Student: How does a binder grip a surface where acidic side chains surround exposed leucine and methionine? It has to cover the greasy part while giving the carboxylates polar partners. My target is a DUF6894 domain-containing protein from Bradyrhizobium, and the binder is a nanobody.

Target: MPRYYFDLKDGNGTTPDEEGLDLRDLDAAQDEAARSLGGMAHDAVATLSGSGAEQMEIEVRDDAGPVMTVRFSFAISRNKVS

Starting nanobody: QVQLQESGGGLVQAGGSLRLSCAASERISPLYAVGWFRQGPGKEREFAAAITWYGGTTYYADSVKGRFTISRDNDKNTVYLQMNSLKPDDTAVYYCAAGRRYFFDDLGDEDSYTYWGQGTQVTVSS

Predicted complex (target, then binder):
């Protein structure tokens, strides 16, 4: 099976995935990245307060280099200050 | 391959406190959560607490909520379980576990966790 690496990119910079995961094909890697990002986004949104924005992405790599990027962005624009 | 090592177990009197540590052998990915499970004498292993590595969101079993606090130190690659107001029923082997975080994962489900420590004994005397 190909090995895929899931690097997180967010406001704090890039956190490389040094372990990786053996997955059968690119569709499986996409599902893994999207589902992982969804869970992380859920957790990040739960800590937001007031107006704000959150952006995070996972860059998926194989041994030959980058193969896809999955992005999540979220923004709250409050029209009432208090 | 991540190895998890628990420490901080021991004997304590009811009403006392202990702090468990779980040190990981490698940097824990933000894609992971770390949990504590426990198995008392003659009982099935049960969920106690979990923390997501990204965001630091915490989850607790009802039986420990308000008494136990899970936390993490990213720089030390370590998770802590502060156990206060201990009762004899808290007597168990406590296991640290780590697994990938998915949007709809049940962090109380053992099957969500891939890596497990060997456990540390906590004994609460009356």

Tutor: All structures and binding outcomes here are predictions, with no measurements behind them. Numbering runs sequentially along each chain, not by an antibody scheme. Each mutant is made from, and compared with, the best design so far: the baseline.

Student: What does Y102→H do in the binder's CDR3?

Tutor: It is predicted to bind better and becomes the baseline. Like tyrosine, histidine hydrogen-bonds to target E32 and rests against E32 and R35, but it also reaches S36. The smaller polar ring may fit this helix more closely, although binder R100 loses its salt bridge to target E32.

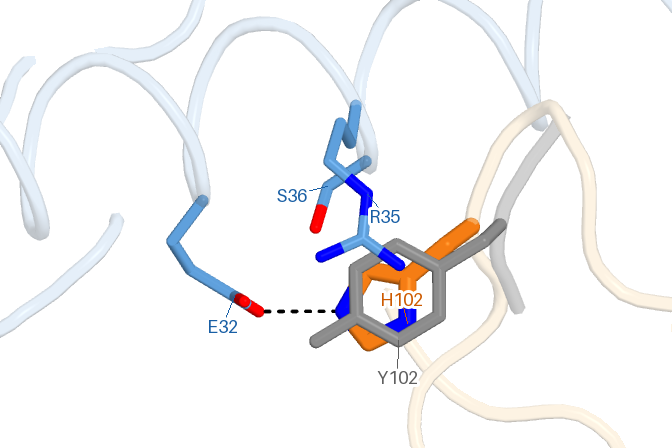
Y102→H beside target E32, R35 and S36, with the old side chain gray, the new one orange and target residues blue. Dashes in these pictures mark polar contacts in a single prediction; the description keeps to bonds found in a majority of the models.

Student: And Y54→W, in CDR2?

Tutor: That is expected to hurt badly. Tyrosine lies against target L8, M40 and M56 and hydrogen-bonds to D10. The mutant cannot be placed reliably on the target, so excess bulk is only a possible explanation.

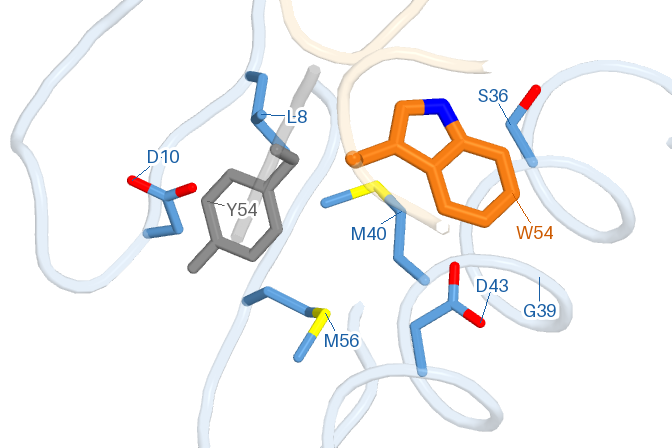
Y54→W with target residues including L8, D10, M40 and M56.

Student: What about Y54→S?

Tutor: It is predicted to bind worse. Serine only grazes target M40, giving up the ring's hydrophobic contacts and the D10 bond. Binder L31 picks up target L8 and I58, which may soften the loss. Y54 stays.

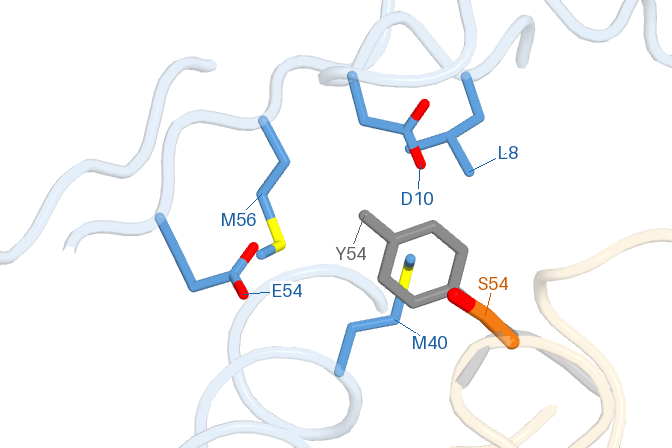
Y54→S with target L8, D10, M40, E54 and M56.

Student: How does R101→Y fare in CDR3?

Tutor: It is expected to help, and it is carried forward. Arginine's salt bridge to target D43 gives way to a ring lying over target G39, while binder T52 and T57 gain hydrogen bonds to D43. Glycine leaves the helix surface open, which plausibly suits a flat ring, and the carboxylate still has partners.

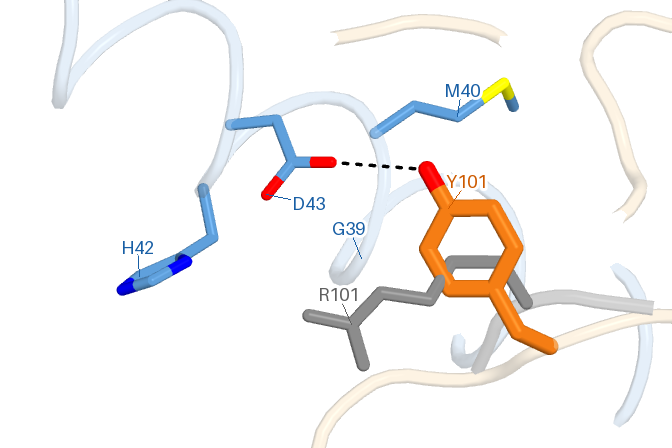
R101→Y with target G39, M40, H42 and D43.

Student: D105→T, in the same loop?

Tutor: Predicted binding is much worse. Aspartate only brushes target R35, and threonine makes no lasting target contact. Losing a negative charge near arginine could matter, but the contacts don't explain so large a drop.

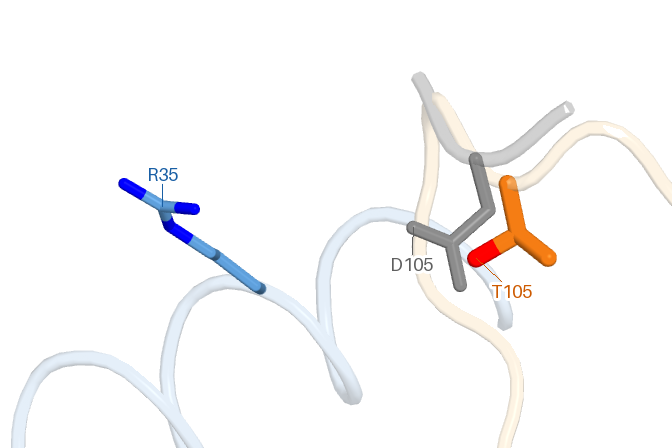
D105→T with target R35.

Student: What happens with H102→F?

Tutor: This mutant is predicted to bind far worse. Phenylalanine cannot make histidine's hydrogen bond to target E32, and it only skims E32, R35 and S36. Neighbouring binder F103 also loses its backbone hydrogen bond to target R35 and its contact with G38. Both tyrosine and histidine bond to E32, suggesting that a polar ring seats this loop.

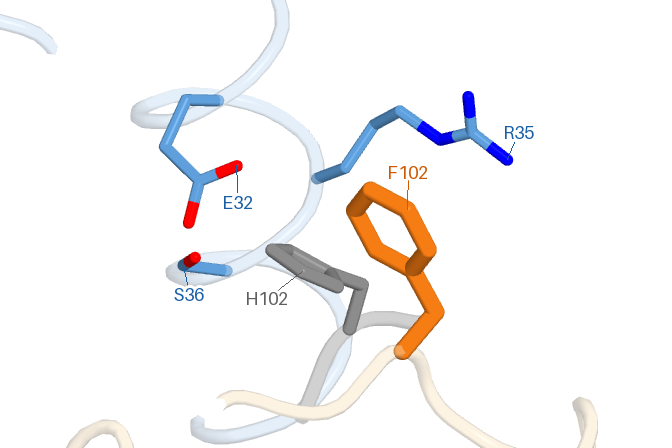
H102→F with target E32, R35 and S36.

Student: And G55→P, in CDR2?

Tutor: It is expected to hurt greatly. Glycine makes glancing contact with target D43, whereas the proline mutant yields no trustworthy complex. Proline restricts the backbone and might distort the loop, but that is conjecture.

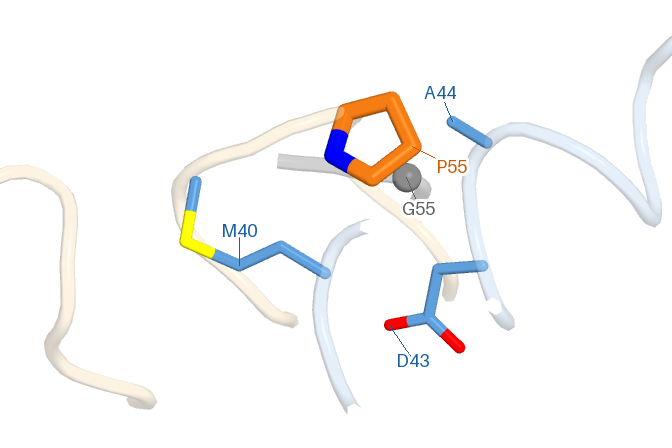
G55→P with target M40, D43 and A44.

Student: What of R100→Q, in CDR3?

Tutor: It is predicted to bind much worse. Arginine forms a salt bridge with target D17 and leans on L21. The mutant's placement is uncertain, though neutral glutamine would necessarily forfeit that charge pairing.

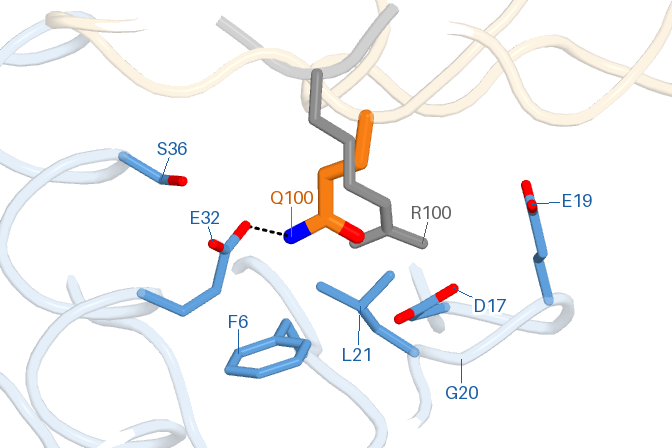
R100→Q with target residues including D17, E19, L21 and E32.

Student: How about P30→M, in CDR1?

Tutor: The mutation is expected to hurt severely. Both residues contact target L8 and T15, although binder L31 slips away from target D17. That hardly explains the size of the loss; perhaps proline's rigidity holds the loop in shape.

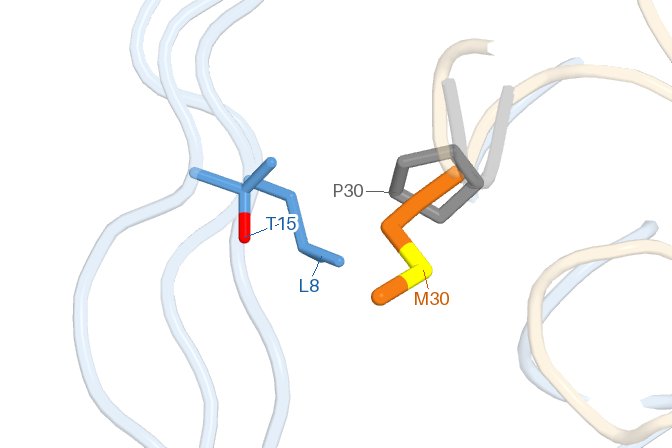
P30→M with target L8 and T15.

Student: Y101→W, in CDR3?

Tutor: It is predicted to bind worse. Tryptophan covers target G39, as tyrosine does, and adds contact with D43, but binder L31 loses target D17. The larger ring may shift how the nanobody sits, so Y101 remains.

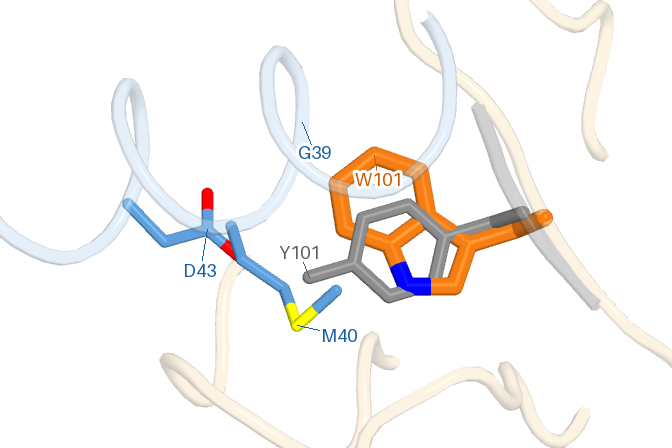
Y101→W with target G39, M40 and D43.

Student: And H102→P beside it?

Tutor: Binding is predicted to be far worse. Proline keeps none of histidine's contacts with target E32, R35 and S36, and binder F103 loses its backbone bond to R35 and its contact with target H42. Binder Y101 gains contact with target M40 and a hydrogen bond to the G39 backbone, apparently too little to compensate.

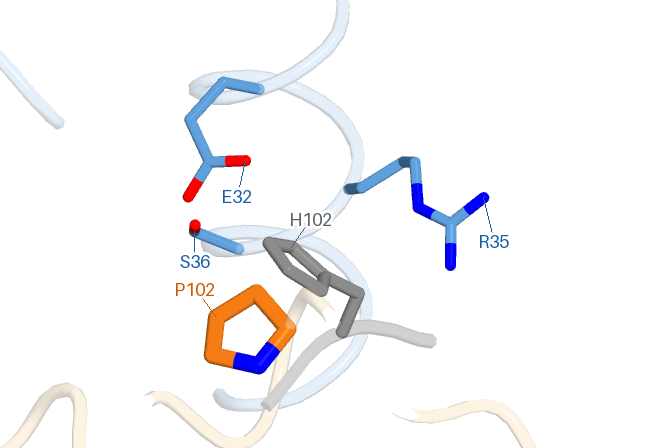
H102→P with target E32, R35 and S36.

Student: What does T52→W do in CDR2?

Tutor: It is expected to hurt a great deal. Threonine's hydrogen bond to target D43 becomes mere contact with a bulky ring. Binder L31, Y54 and H102 lose touch with target D17, M56 and S36, respectively, suggesting a wider displacement, even though binder R100 regains a salt bridge to target E32.

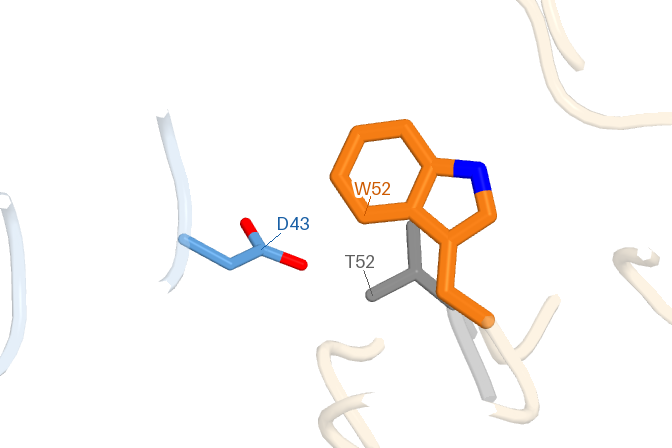
T52→W with target D43.

Student: G55→R, also in CDR2?

Tutor: This mutant is predicted to bind better and becomes the baseline. Where glycine scarcely meets target D43, arginine hydrogen-bonds to it through the backbone, lies along D43 and A44, and forms a salt bridge with target E54. Binder Y54 also gains packing against target D10. A long cation seems to suit this acidic edge and, unlike proline, keeps a backbone NH.

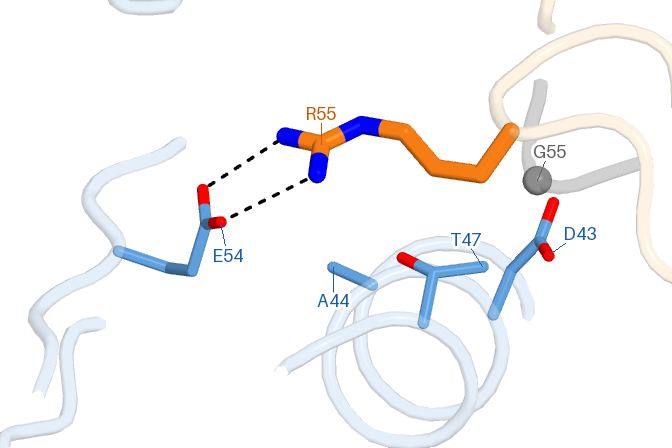
G55→R with target D43, A44, T47 and E54.

Student: What about F104→R, in CDR3?

Tutor: Predicted binding is essentially unchanged, and the baseline keeps F104. Neither side chain engages the target consistently, which probably explains why such different chemistry is tolerated.

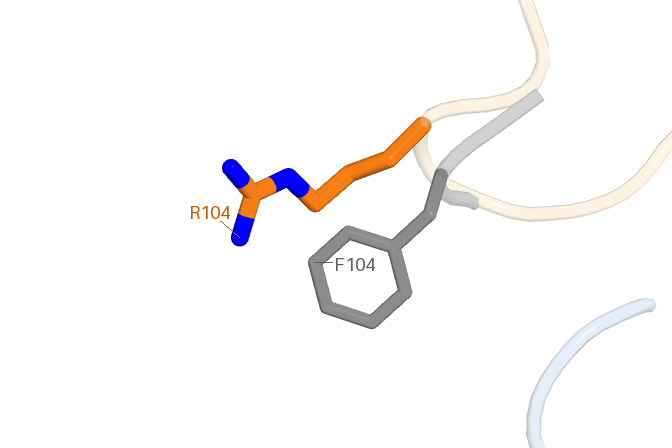
F104→R, with no target residue close enough to draw.

Student: And R100→Y?

Tutor: It is expected to hurt sharply. In this baseline, arginine forms salt bridges with target D17 and E19. Tyrosine keeps the contact with target L21, adds F6 and hydrogen-bonds to D17. Binder Q1 and V2 gain backbone bonds to target E19, but binder Y32 loses its bond there, and L31 and T52 lose packing. As with glutamine, the missing positive charge is a likely cause.

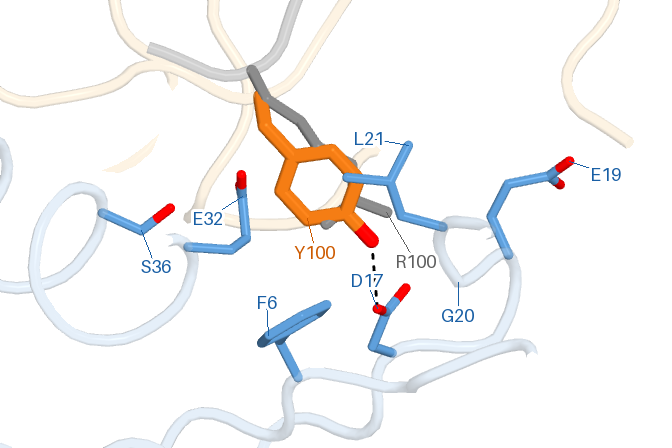
R100→Y with target residues including F6, D17, E19 and L21.

Student: How does Y54→L fare in CDR2?

Tutor: It is predicted to bind far worse. Leucine retains target L8 and M40 but loses M56 and the D10 bond, while binder R55 and Y101 lose hydrogen bonds to target D43. Taken with serine and tryptophan, this suggests that the site favors tyrosine's particular combination of shape and hydroxyl.

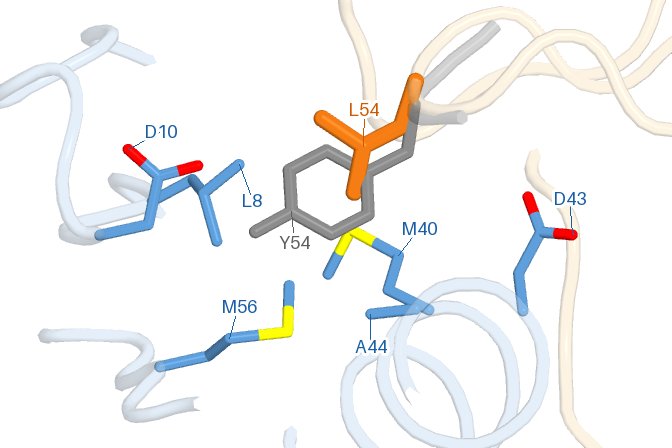
Y54→L with target residues including L8, D10, M40 and M56.

Student: Which design comes out best?

Tutor: The one carrying Y102→H, R101→Y and G55→R. It is predicted to bind far better than the start, with a confidently modelled interface.

Final nanobody: QVQLQESGGGLVQAGGSLRLSCAASERISPLYAVGWFRQGPGKEREFAAAITWYRGTTYYADSVKGRFTISRDNDKNTVYLQMNSLKPDDTAVYYCAAGRYHFFDDLGDEDSYTYWGQGTQVTVSS

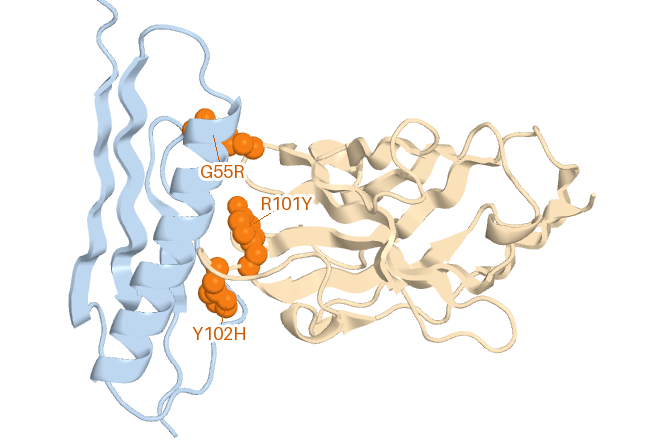
The final complex, with the target pale blue, the binder pale orange and side chains that differ from the start as orange spheres.

Student: So what does this target want from a binder?

Tutor: The predictions favor close packing with a partner for each nearby carboxylate. Binder Y54 covers the target's L8, M40 and M56 patch while bonding to D10. Long cations suit binder positions 100 and 55, the first pairing with target D17 and E19, the second with E54. Along the target helix, binder H102 offers a small polar ring to E32, Y101 covers G39, and F103 meets G38 and H42 while its backbone bonds to R35. The small hydroxyl side chains of binder T52 and T57 serve target D43.

The predictions also favor keeping binder P30 and D105, for reasons the contacts leave unclear. They argue against tryptophan at 52, 54 or 101, proline at 55 or 102, a neutral residue at 100, and giving up the hydrogen-bonding rings at 54 and 102.